# Nanobody side-chain swaps against an NLP/P60 protein

The target is the NLP/P60 protein from Roseivivax marinus, or possibly one domain of it: MSWTDAWIGLRWHDRARGPEAYDCLGLYLAVLRHRLDIDLPDPAVRRAHASRAVAALAPSFARVDAPLEGDALLFRERPGRLHVGYALTASDMLHVHHEGQGSCIDRYTSPRWSSRLEGIYRPHA

The starting binder is a nanobody, numbered sequentially along its chain: EVQLVESGGGLVQTGDSLRLSCAASGSISSRSAMAWFRQAPGKQRELVARVFTDGFANYADFAKVRFTISRDTAKQTVYLQMSSLRPEDTAVYYCAVLLPPVAYWGQGTQVTVSS

Co-folded model of the target and the binder:
């Protein structure tokens, strides 16, 4: 997984957009831009305002049933709180979580993540 | 523009310790992490450990107990202290400087652990 090596172990900070720290959306947008050359609008909102980010970004995505690299994996954490990961494979994502030890590759099909999956969204260029 | 030079590898026996060093020449961002990866013959390169400028470090599971990464930011140098070495630790060890999306790699230093 050579290209992901530069993206592992990055820190979480709310609204951070890199290069040494990101929030979950910031990491997704940065990886998407670098890997797939897709630039999406950045709503630049805090984690507490996730619904504003969803509303601003919804026109840029189509819901899909199975992931391909670059799809957004959207998770419900608790009321009003959402999390997003960058799909790598059918089972793995690259993401950074505020309670974690930095950005990492996780199996989103594991019970921890799959039970909270709201949907899989494919970006339009 | 960034060159990384590893040193400290060699042939050792099971149970021995080694300390690897890697110095970066040229200018690296003060926000870069430094890391060690390894590659055994016929295997994919894998992370051993990564350290940020403030000393926070991530380790692979196999390294958590036996290896310690550290850095001297002023010297742009990263170290890997390896202890209780085993034959399965035999690999080329690579130094890296990481700042997404960019990774710089050293030439590697061979570590061989005989039984």
């Amino acid at each position: 997984m050579s290209w992901t090596d530069a993206w592992i172990g990055l820190r979480w900070h709310d609204r951070a957009r890199g290069p040494e720290a990101y929030d979950c959306l910031g990491l997704y947008l940065a990886v998407l831009r670098h890997r797939l050359d897709i630039d999406l609008p950045d709503p630049a909102v805090r984690r507490a305002h996730a619904s504003r980010a969803v509303a601003a970004l919804a026109p840029s995505f189509a819901r899909v049933d199975a992931p391909l690299e670059g799809d957004a994996l959207l998770f419900r954490e608790r009321p009003g709180r959402l999390h997003v990961g960058y799909a790598l494979t059918a089972s793995d994502m690259l993401h950074v979580h505020h309670e974690g030890q930095g950005s990492c590759i996780d199996r989103y099909t594991s019970p921890r993540w799959s039970s909270r999956l709201e949907g899989i969204y494919r970006p339009h260029a | 523009e960034v060159q990384l030079v590893e040193s400290g590898g060699g042939l050792v026996q099971t149970g021995d310790s080694l300390r690897l060093s890697c110095a970066a020449s040229g200018s690296i961002s003060s926000r870069s992490a430094m890391a060690w990866f390894r590659q055994a013959p016929g295997k994919q390169r894998e992370l051993v450990a990564r350290v940020f400028t403030d000393g926070f470090a991530n380790y692979a599971d196999f390294a958590k107990v036996r290896f310690t990464i550290s850095r001297d930011t002023a010297k742009q140098t990263v170290y890997l202290q390896m202890s209780s070495l085993r034959p399965e630790d035999t690999a080329v060890y690579y130094c890296a400087v990481l700042l997404p999306p960019v990774a710089y790699w050293g030439q590697g230093t061979q570590v061989t652990v005989s039984s």

All structures and binding outcomes here are computed predictions, and none comes from an assay.

## Arg31→Ile

The first mutant carries Arg31→Ile in CDR1, and its predicted binding is weaker than that of the starting parent. Arg31 lies against the target's loop residues Pro19 and Glu20, forming a salt bridge with the latter. Isoleucine is shorter and uncharged, which may explain the loss, though the mutant cannot be placed reliably on the target.

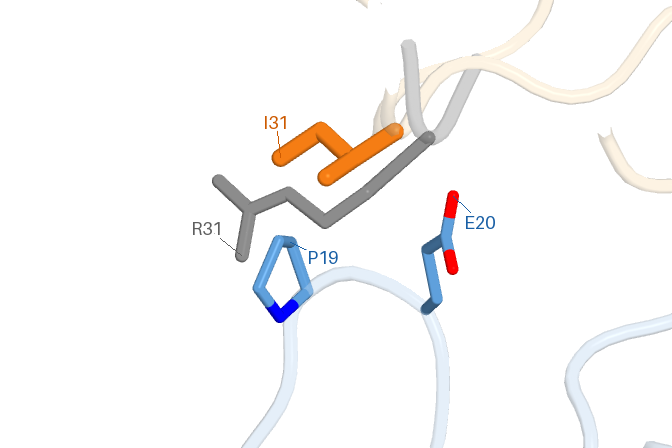
Arg31→Ile near Pro19 and Glu20, with the old side chain gray, the new one orange and target residues blue. Each close-up shows one of several predicted models, with close polar atoms joined by dashes; some don't hold up in repeat predictions, and the text doesn't count them.

## Leu98→Met

With Leu98→Met in CDR3, predicted binding is essentially unchanged. Leucine only grazes the target's helical Asp5 and Ala6, while the more flexible methionine settles against both. Closer contact brings no evident benefit, and the parent keeps leucine.

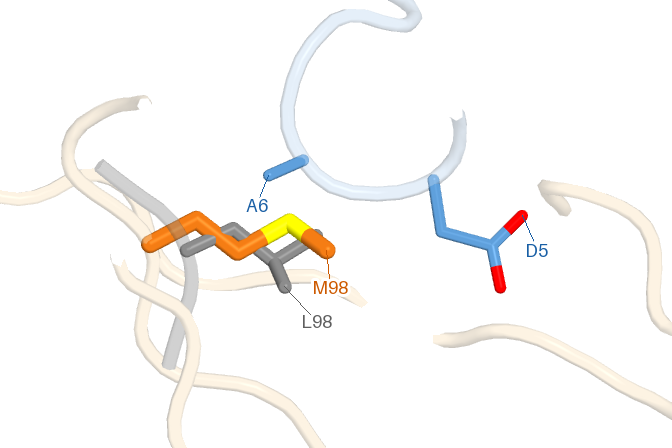
Leu98→Met beside target Asp5 and Ala6.

## Val102→Leu

Val102→Leu in CDR3 is predicted to be helpful, and this mutant becomes the parent. Both side chains only brush target Ala6, so local contact does not explain the gain. Elsewhere, binder Arg50 gains a hydrogen bond to the backbone of Ala6, and binder Asn58 meets target Gly9 and Gln101. Leucine may act indirectly, by adjusting how the nanobody sits.

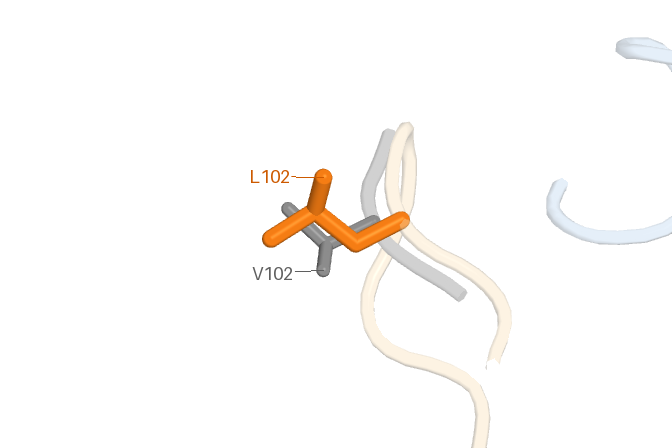
Val102→Leu, with no target residue near enough to draw.

## Ala103→Arg

Predicted binding is much weaker after the CDR3 swap Ala103→Arg. Alanine's methyl group rests on target Ala6, whereas the mutant has no dependable modelled position. A long, charged side chain probably cannot fit so close to the helix.

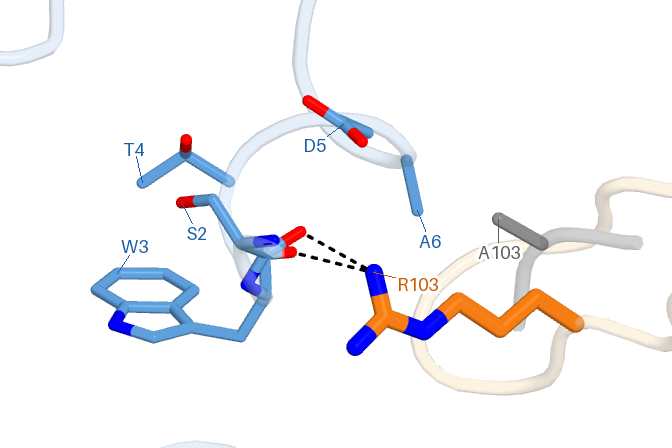
Ala103→Arg beside the target stretch from Ser2 to Ala6.

## Ser29→Asp and Thr53→Ser

This mutant pairs Ser29→Asp in CDR1 with Thr53→Ser in CDR2. Predicted binding is stronger, and both swaps enter the parent. Position 29 makes no lasting target contact with either side chain. Thr53 hardly reaches target Glu20, but Ser53 hydrogen-bonds to it through both backbone and side chain.

Binder Lys64 also gains a hydrogen bond to target Gln101, while Asn58 loses its packing and Pro100 leaves target Ala6. Dropping threonine's methyl group plausibly lets the loop approach Glu20, but neither swap is tested alone.

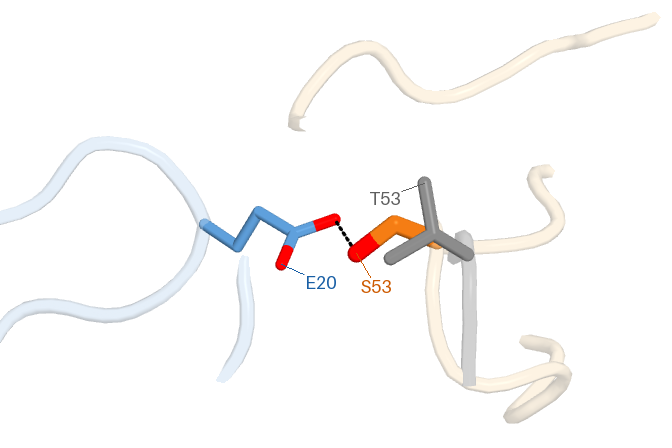
Thr53→Ser beside target Glu20.

## Pro100→Arg

The CDR3 swap Pro100→Arg is predicted to be very harmful. Proline's compact ring sits against target Trp7 and Leu10, and no trustworthy complex emerges with arginine. A flexible, charged residue seems a poor match for this nonpolar patch.

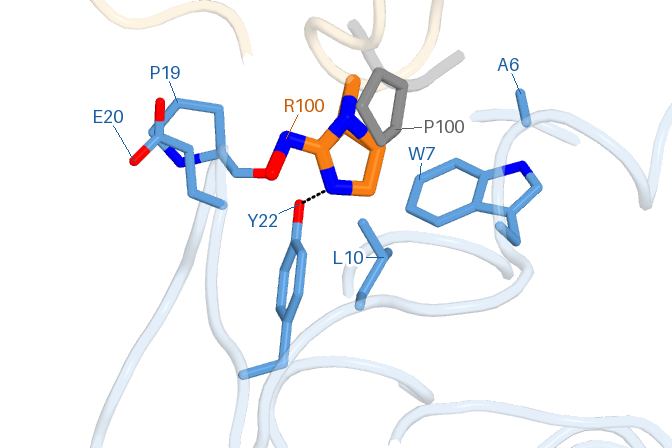
Pro100→Arg among target residues including Trp7, Leu10 and Tyr22.

## Pro100→Leu

With Pro100→Leu, predicted binding is greatly reduced. Leucine keeps the contacts with target Trp7 and Leu10 and adds Ala6 and Tyr22. However, binder Arg31 and Leu99 come away from target Pro19, and binder Pro101 leaves Trp7. Hydrophobicity alone is evidently insufficient, and proline may hold the loop in a shape that positions its neighbors.

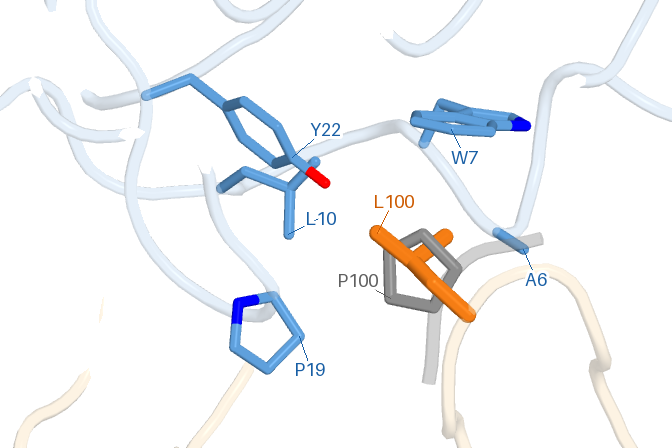
Pro100→Leu with target Ala6, Trp7, Leu10, Pro19 and Tyr22.

## Phe56→Trp and Pro101→Asp

Combining Phe56→Trp in CDR2 with Pro101→Asp in CDR3 makes predicted binding far weaker. In the parent, Phe56 lies on target Arg11, and Pro101 on the rings of Trp7 and His34. The mutant's placement is uncertain. Added bulk at 56, or charge and flexibility at 101, could each be responsible.

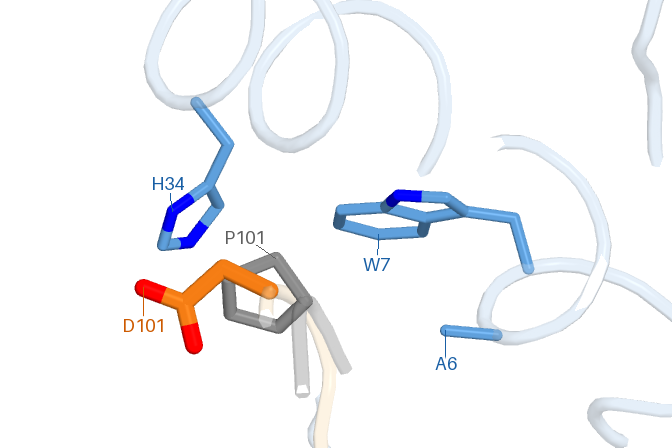
Pro101→Asp near target Ala6, Trp7 and His34.

## Phe52→Asn

Phe52→Asn in CDR2 is predicted to be harmless, though no improvement, so the parent stands. Phenylalanine covers target Leu10, Arg11 and Glu20, while the small, polar asparagine just skims Glu20. Binder Asn58 gains a hydrogen bond to the backbone of target Gln101, which may compensate. Despite its broad contact, the ring appears dispensable.

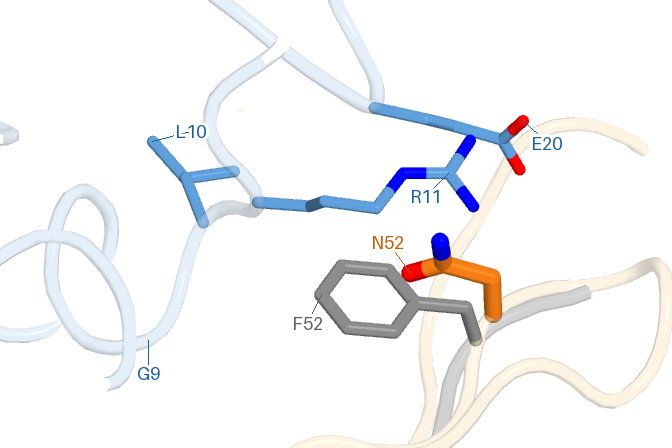
Phe52→Asn near target Gly9, Leu10, Arg11 and Glu20.

## Asp54→Gln

Asp54→Gln in CDR2 leaves predicted binding much weaker. Aspartate forms a salt bridge with Arg11 on the target's strand, and the glutamine mutant finds no convincing fit. Glutamine is longer and neutral, so losing the charge pair is a likely cause.

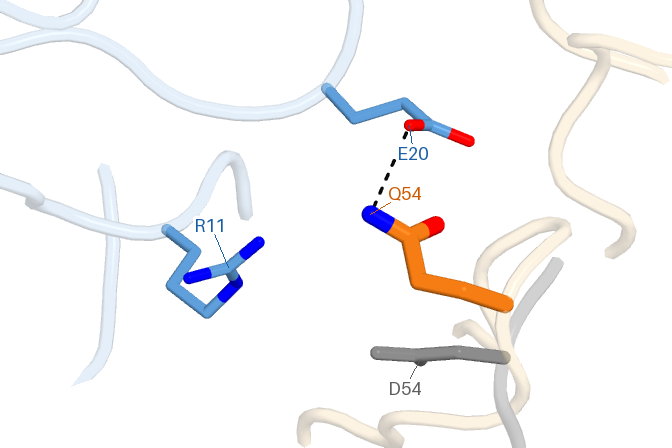
Asp54→Gln near target Arg11 and Glu20.

## Leu102→Ile

Predicted binding is about the same with Leu102→Ile in CDR3. Isoleucine, like leucine, makes only marginal contact with target Ala6. The branching of these equally sized side chains seems to matter little, and leucine stays.

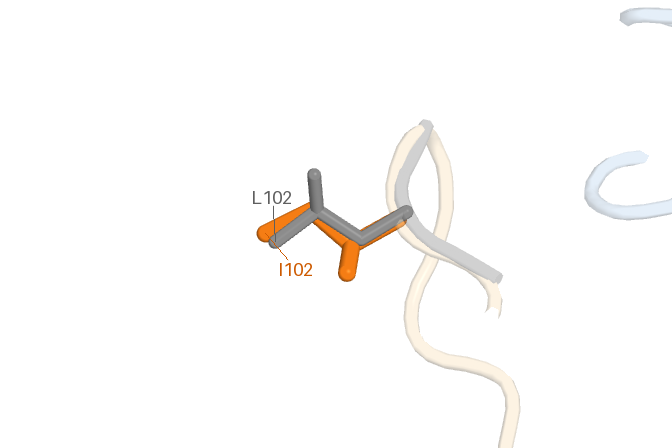
Leu102→Ile, with no target residue close enough to show.

## Pro100→Asn

For Pro100→Asn in CDR3, predicted binding is sharply reduced. Asparagine touches target Ala6, Trp7 and Leu10 and hydrogen-bonds to Tyr22, while binder Arg31 loses its contact with target Pro19. As with leucine, extra local contacts apparently cannot replace proline's shape and rigidity.

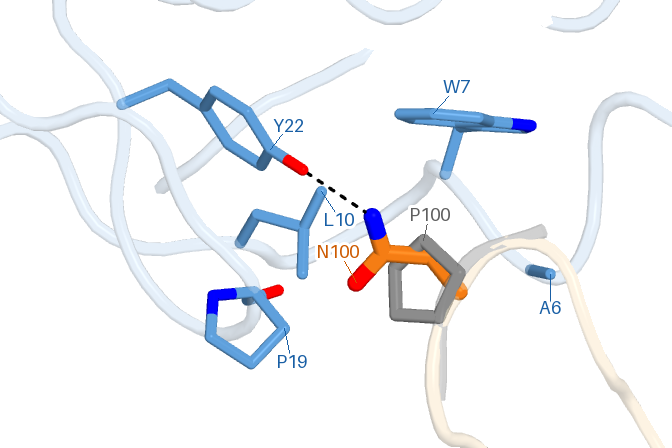
Pro100→Asn among target residues including Trp7, Leu10 and Tyr22.

## Ser32→Glu and Leu102→Tyr

Together, Ser32→Glu in CDR1 and Leu102→Tyr in CDR3 leave predicted binding roughly unchanged, and neither is kept. Position 32 has no persistent target contact before or after, and tyrosine only brushes target Ala6, as leucine does. Binder Ser53 and Lys64 lose their hydrogen bonds to target Glu20 and Gln101, respectively. Those bonds may be dispensable, or something unseen may offset their loss.

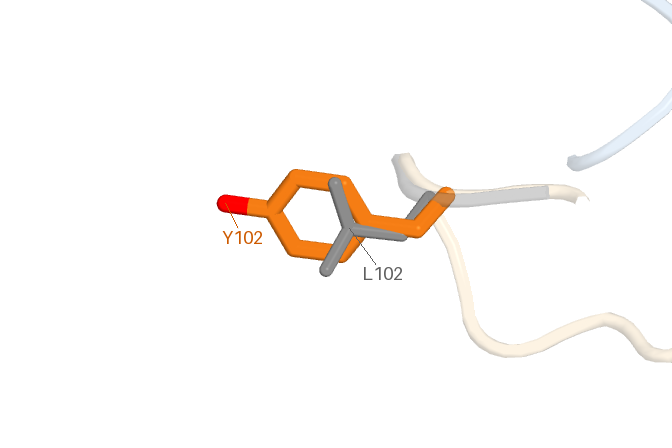
Leu102→Tyr, with no target residue within drawing range.

## Arg50→Gly

The CDR2 mutant Arg50→Gly has far weaker predicted binding. Arginine hydrogen-bonds to the backbone of target Ala6 and Ile8 and lies along Gly9 and Leu10. Glycine retains none of this.

Other contacts rearrange: binder Phe37 moves from target Asp5 to Ile8, Leu47 leaves Ile8, and Lys64 releases target Gln101. New contacts from binder Asn58 and Ala103 do not make up the difference. Arginine's reach and hydrogen-bond donors appear to anchor the nanobody to exposed target backbone.

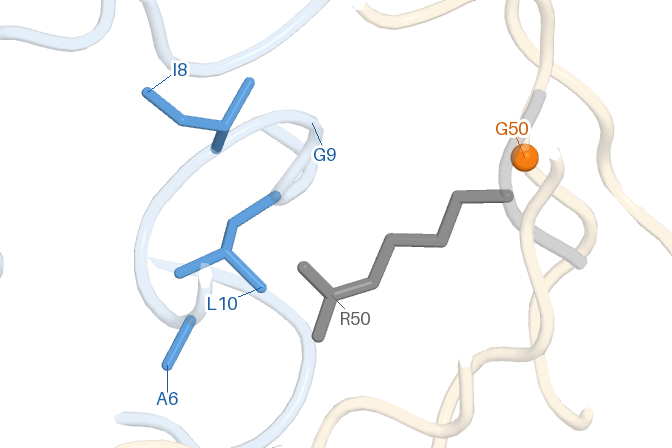
Arg50→Gly beside target Ala6, Ile8, Gly9 and Leu10.

## Phe52→Met and Pro100→Ser

Pairing Phe52→Met in CDR2 with Pro100→Ser in CDR3 is predicted to be highly harmful. Methionine keeps target Leu10 and Arg11 but loses Glu20. Serine keeps target Trp7, gives up Leu10, and hydrogen-bonds to Tyr22 and the backbone of Pro19. Binder Arg50 loses its bond to target Ala6, and Ser53 its backbone bond to Glu20. Earlier single swaps make the missing proline the likelier cause, although this mutant cannot separate the two.

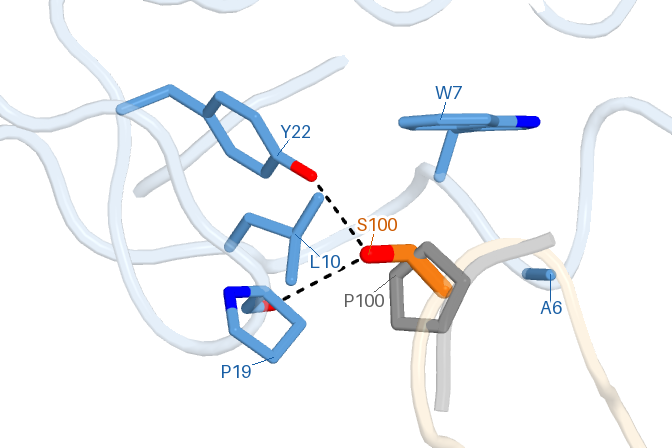
Pro100→Ser near target Trp7, Leu10, Pro19 and Tyr22.

## Leu99→Phe

Predicted binding is reduced by Leu99→Phe in CDR3. Both side chains rest on target Pro19, and framework Tyr94 gains contact with target Met1. The contacts do not explain the decline, though a flat, bulkier ring may fit less comfortably than leucine.

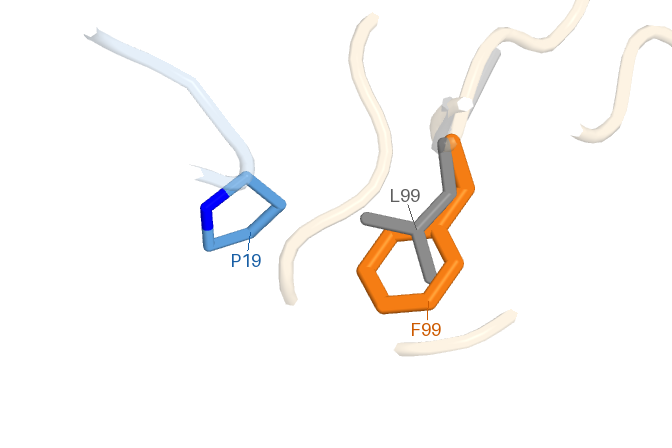
Leu99→Phe against target Pro19.

## Phe56→Gly

With Phe56→Gly in CDR2, predicted binding is improved, and the mutant takes over as parent. Phenylalanine leans on target Arg11, which glycine scarcely reaches, so no added contact accounts for the gain. Glycine might ease the CDR2 turn or relieve crowding near the salt bridge between binder Asp54 and Arg11.

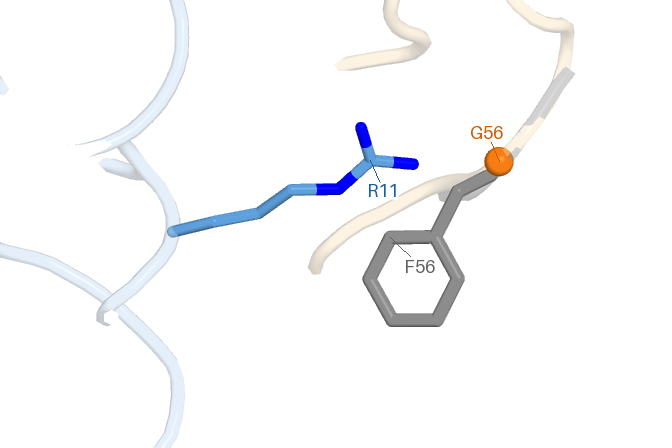
Phe56→Gly beside target Arg11.

## Asp54→Thr

Asp54→Thr in CDR2 gives weaker predicted binding than the Gly56 parent. The salt bridge to target Arg11 disappears. Threonine instead lies against target Glu20 and hydrogen-bonds to it through backbone and side chain. Both neutral replacements tried here fall short, suggesting that the negative charge matters.

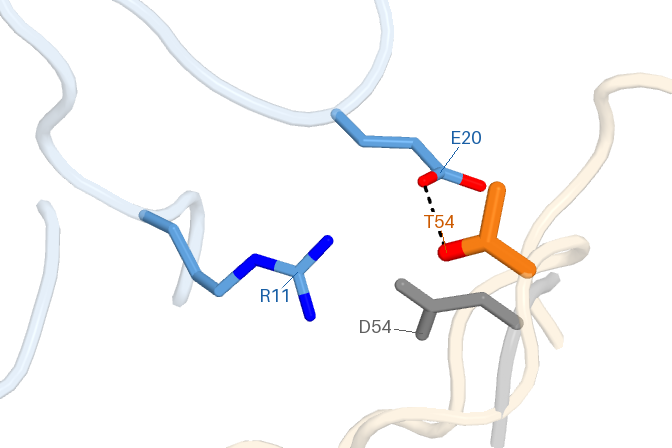
Asp54→Thr near target Arg11 and Glu20.

## Ser32→Lys and Leu102→Pro

When Ser32→Lys in CDR1 accompanies Leu102→Pro in CDR3, predicted binding is severely reduced. Old and new residues alike only graze the target, at Glu20 and Ala6 respectively. Binder Arg31, Phe37 and Arg45 lose their contacts with target Pro19, Asp5 and Met1, while binder Ala33, Leu47 and Pro100 gain contacts with Glu20, Asp5 and Pro19. A third consecutive proline could distort CDR3 and shift the nanobody, but lysine may also contribute.

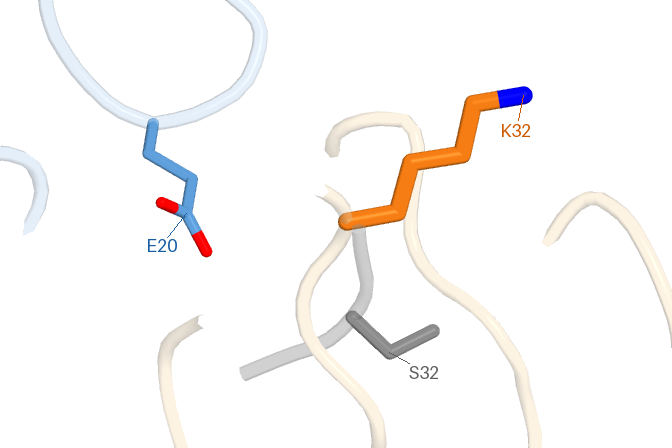
Ser32→Lys near target Glu20.

## Ser29→Asp, Thr53→Ser, Phe56→Gly and Val102→Leu combined

The best design carries these four swaps. Its predicted binding is far stronger than that of the starting nanobody, and its interface is modelled with confidence.

Its sequence is: EVQLVESGGGLVQTGDSLRLSCAASGSIDSRSAMAWFRQAPGKQRELVARVFSDGGANYADFAKVRFTISRDTAKQTVYLQMSSLRPEDTAVYYCAVLLPPLAYWGQGTQVTVSS

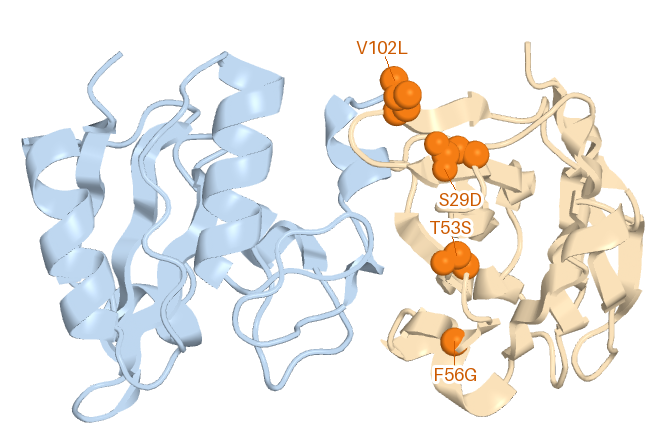
The whole complex, with the target pale blue, the binder pale orange and side chains that differ from the start as orange spheres.

## What this target wants from a binder

The predictions favor an interface built on three features of the binder. Arg50 supplies a long hydrogen-bond donor to the backbone of target Ala6 and Ile8. Asp54 supplies a negative charge to target Arg11. Pro100 fits against target Trp7 and Leu10, and every mutant that replaces it is predicted to bind much more weakly. Neighboring Pro101 covers Trp7 and His34, though its role is never tested alone.

Around these, the models prefer arginine to isoleucine at 31 and leucine to phenylalanine at 99, both beside target Pro19. They also favor a small alanine at 103, glycine at 56, and leucine or isoleucine at 102. Ser53 offers hydrogen bonds to target Glu20, but its predicted benefit is shared with Asp29. Positions 52 and 98 tolerate the single swaps tried. Framework Phe37, Arg45, Leu47 and Trp105 remain untested and meet the target's N-terminal stretch at Met1, Asp5 and Ile8.

The predictions argue against removing Arg50, neutralizing Asp54, replacing Pro100 or placing a large charged residue at 103. They also caution against judging a swap by its new contacts, since a well-shaped loop appears to matter more here than a larger side chain.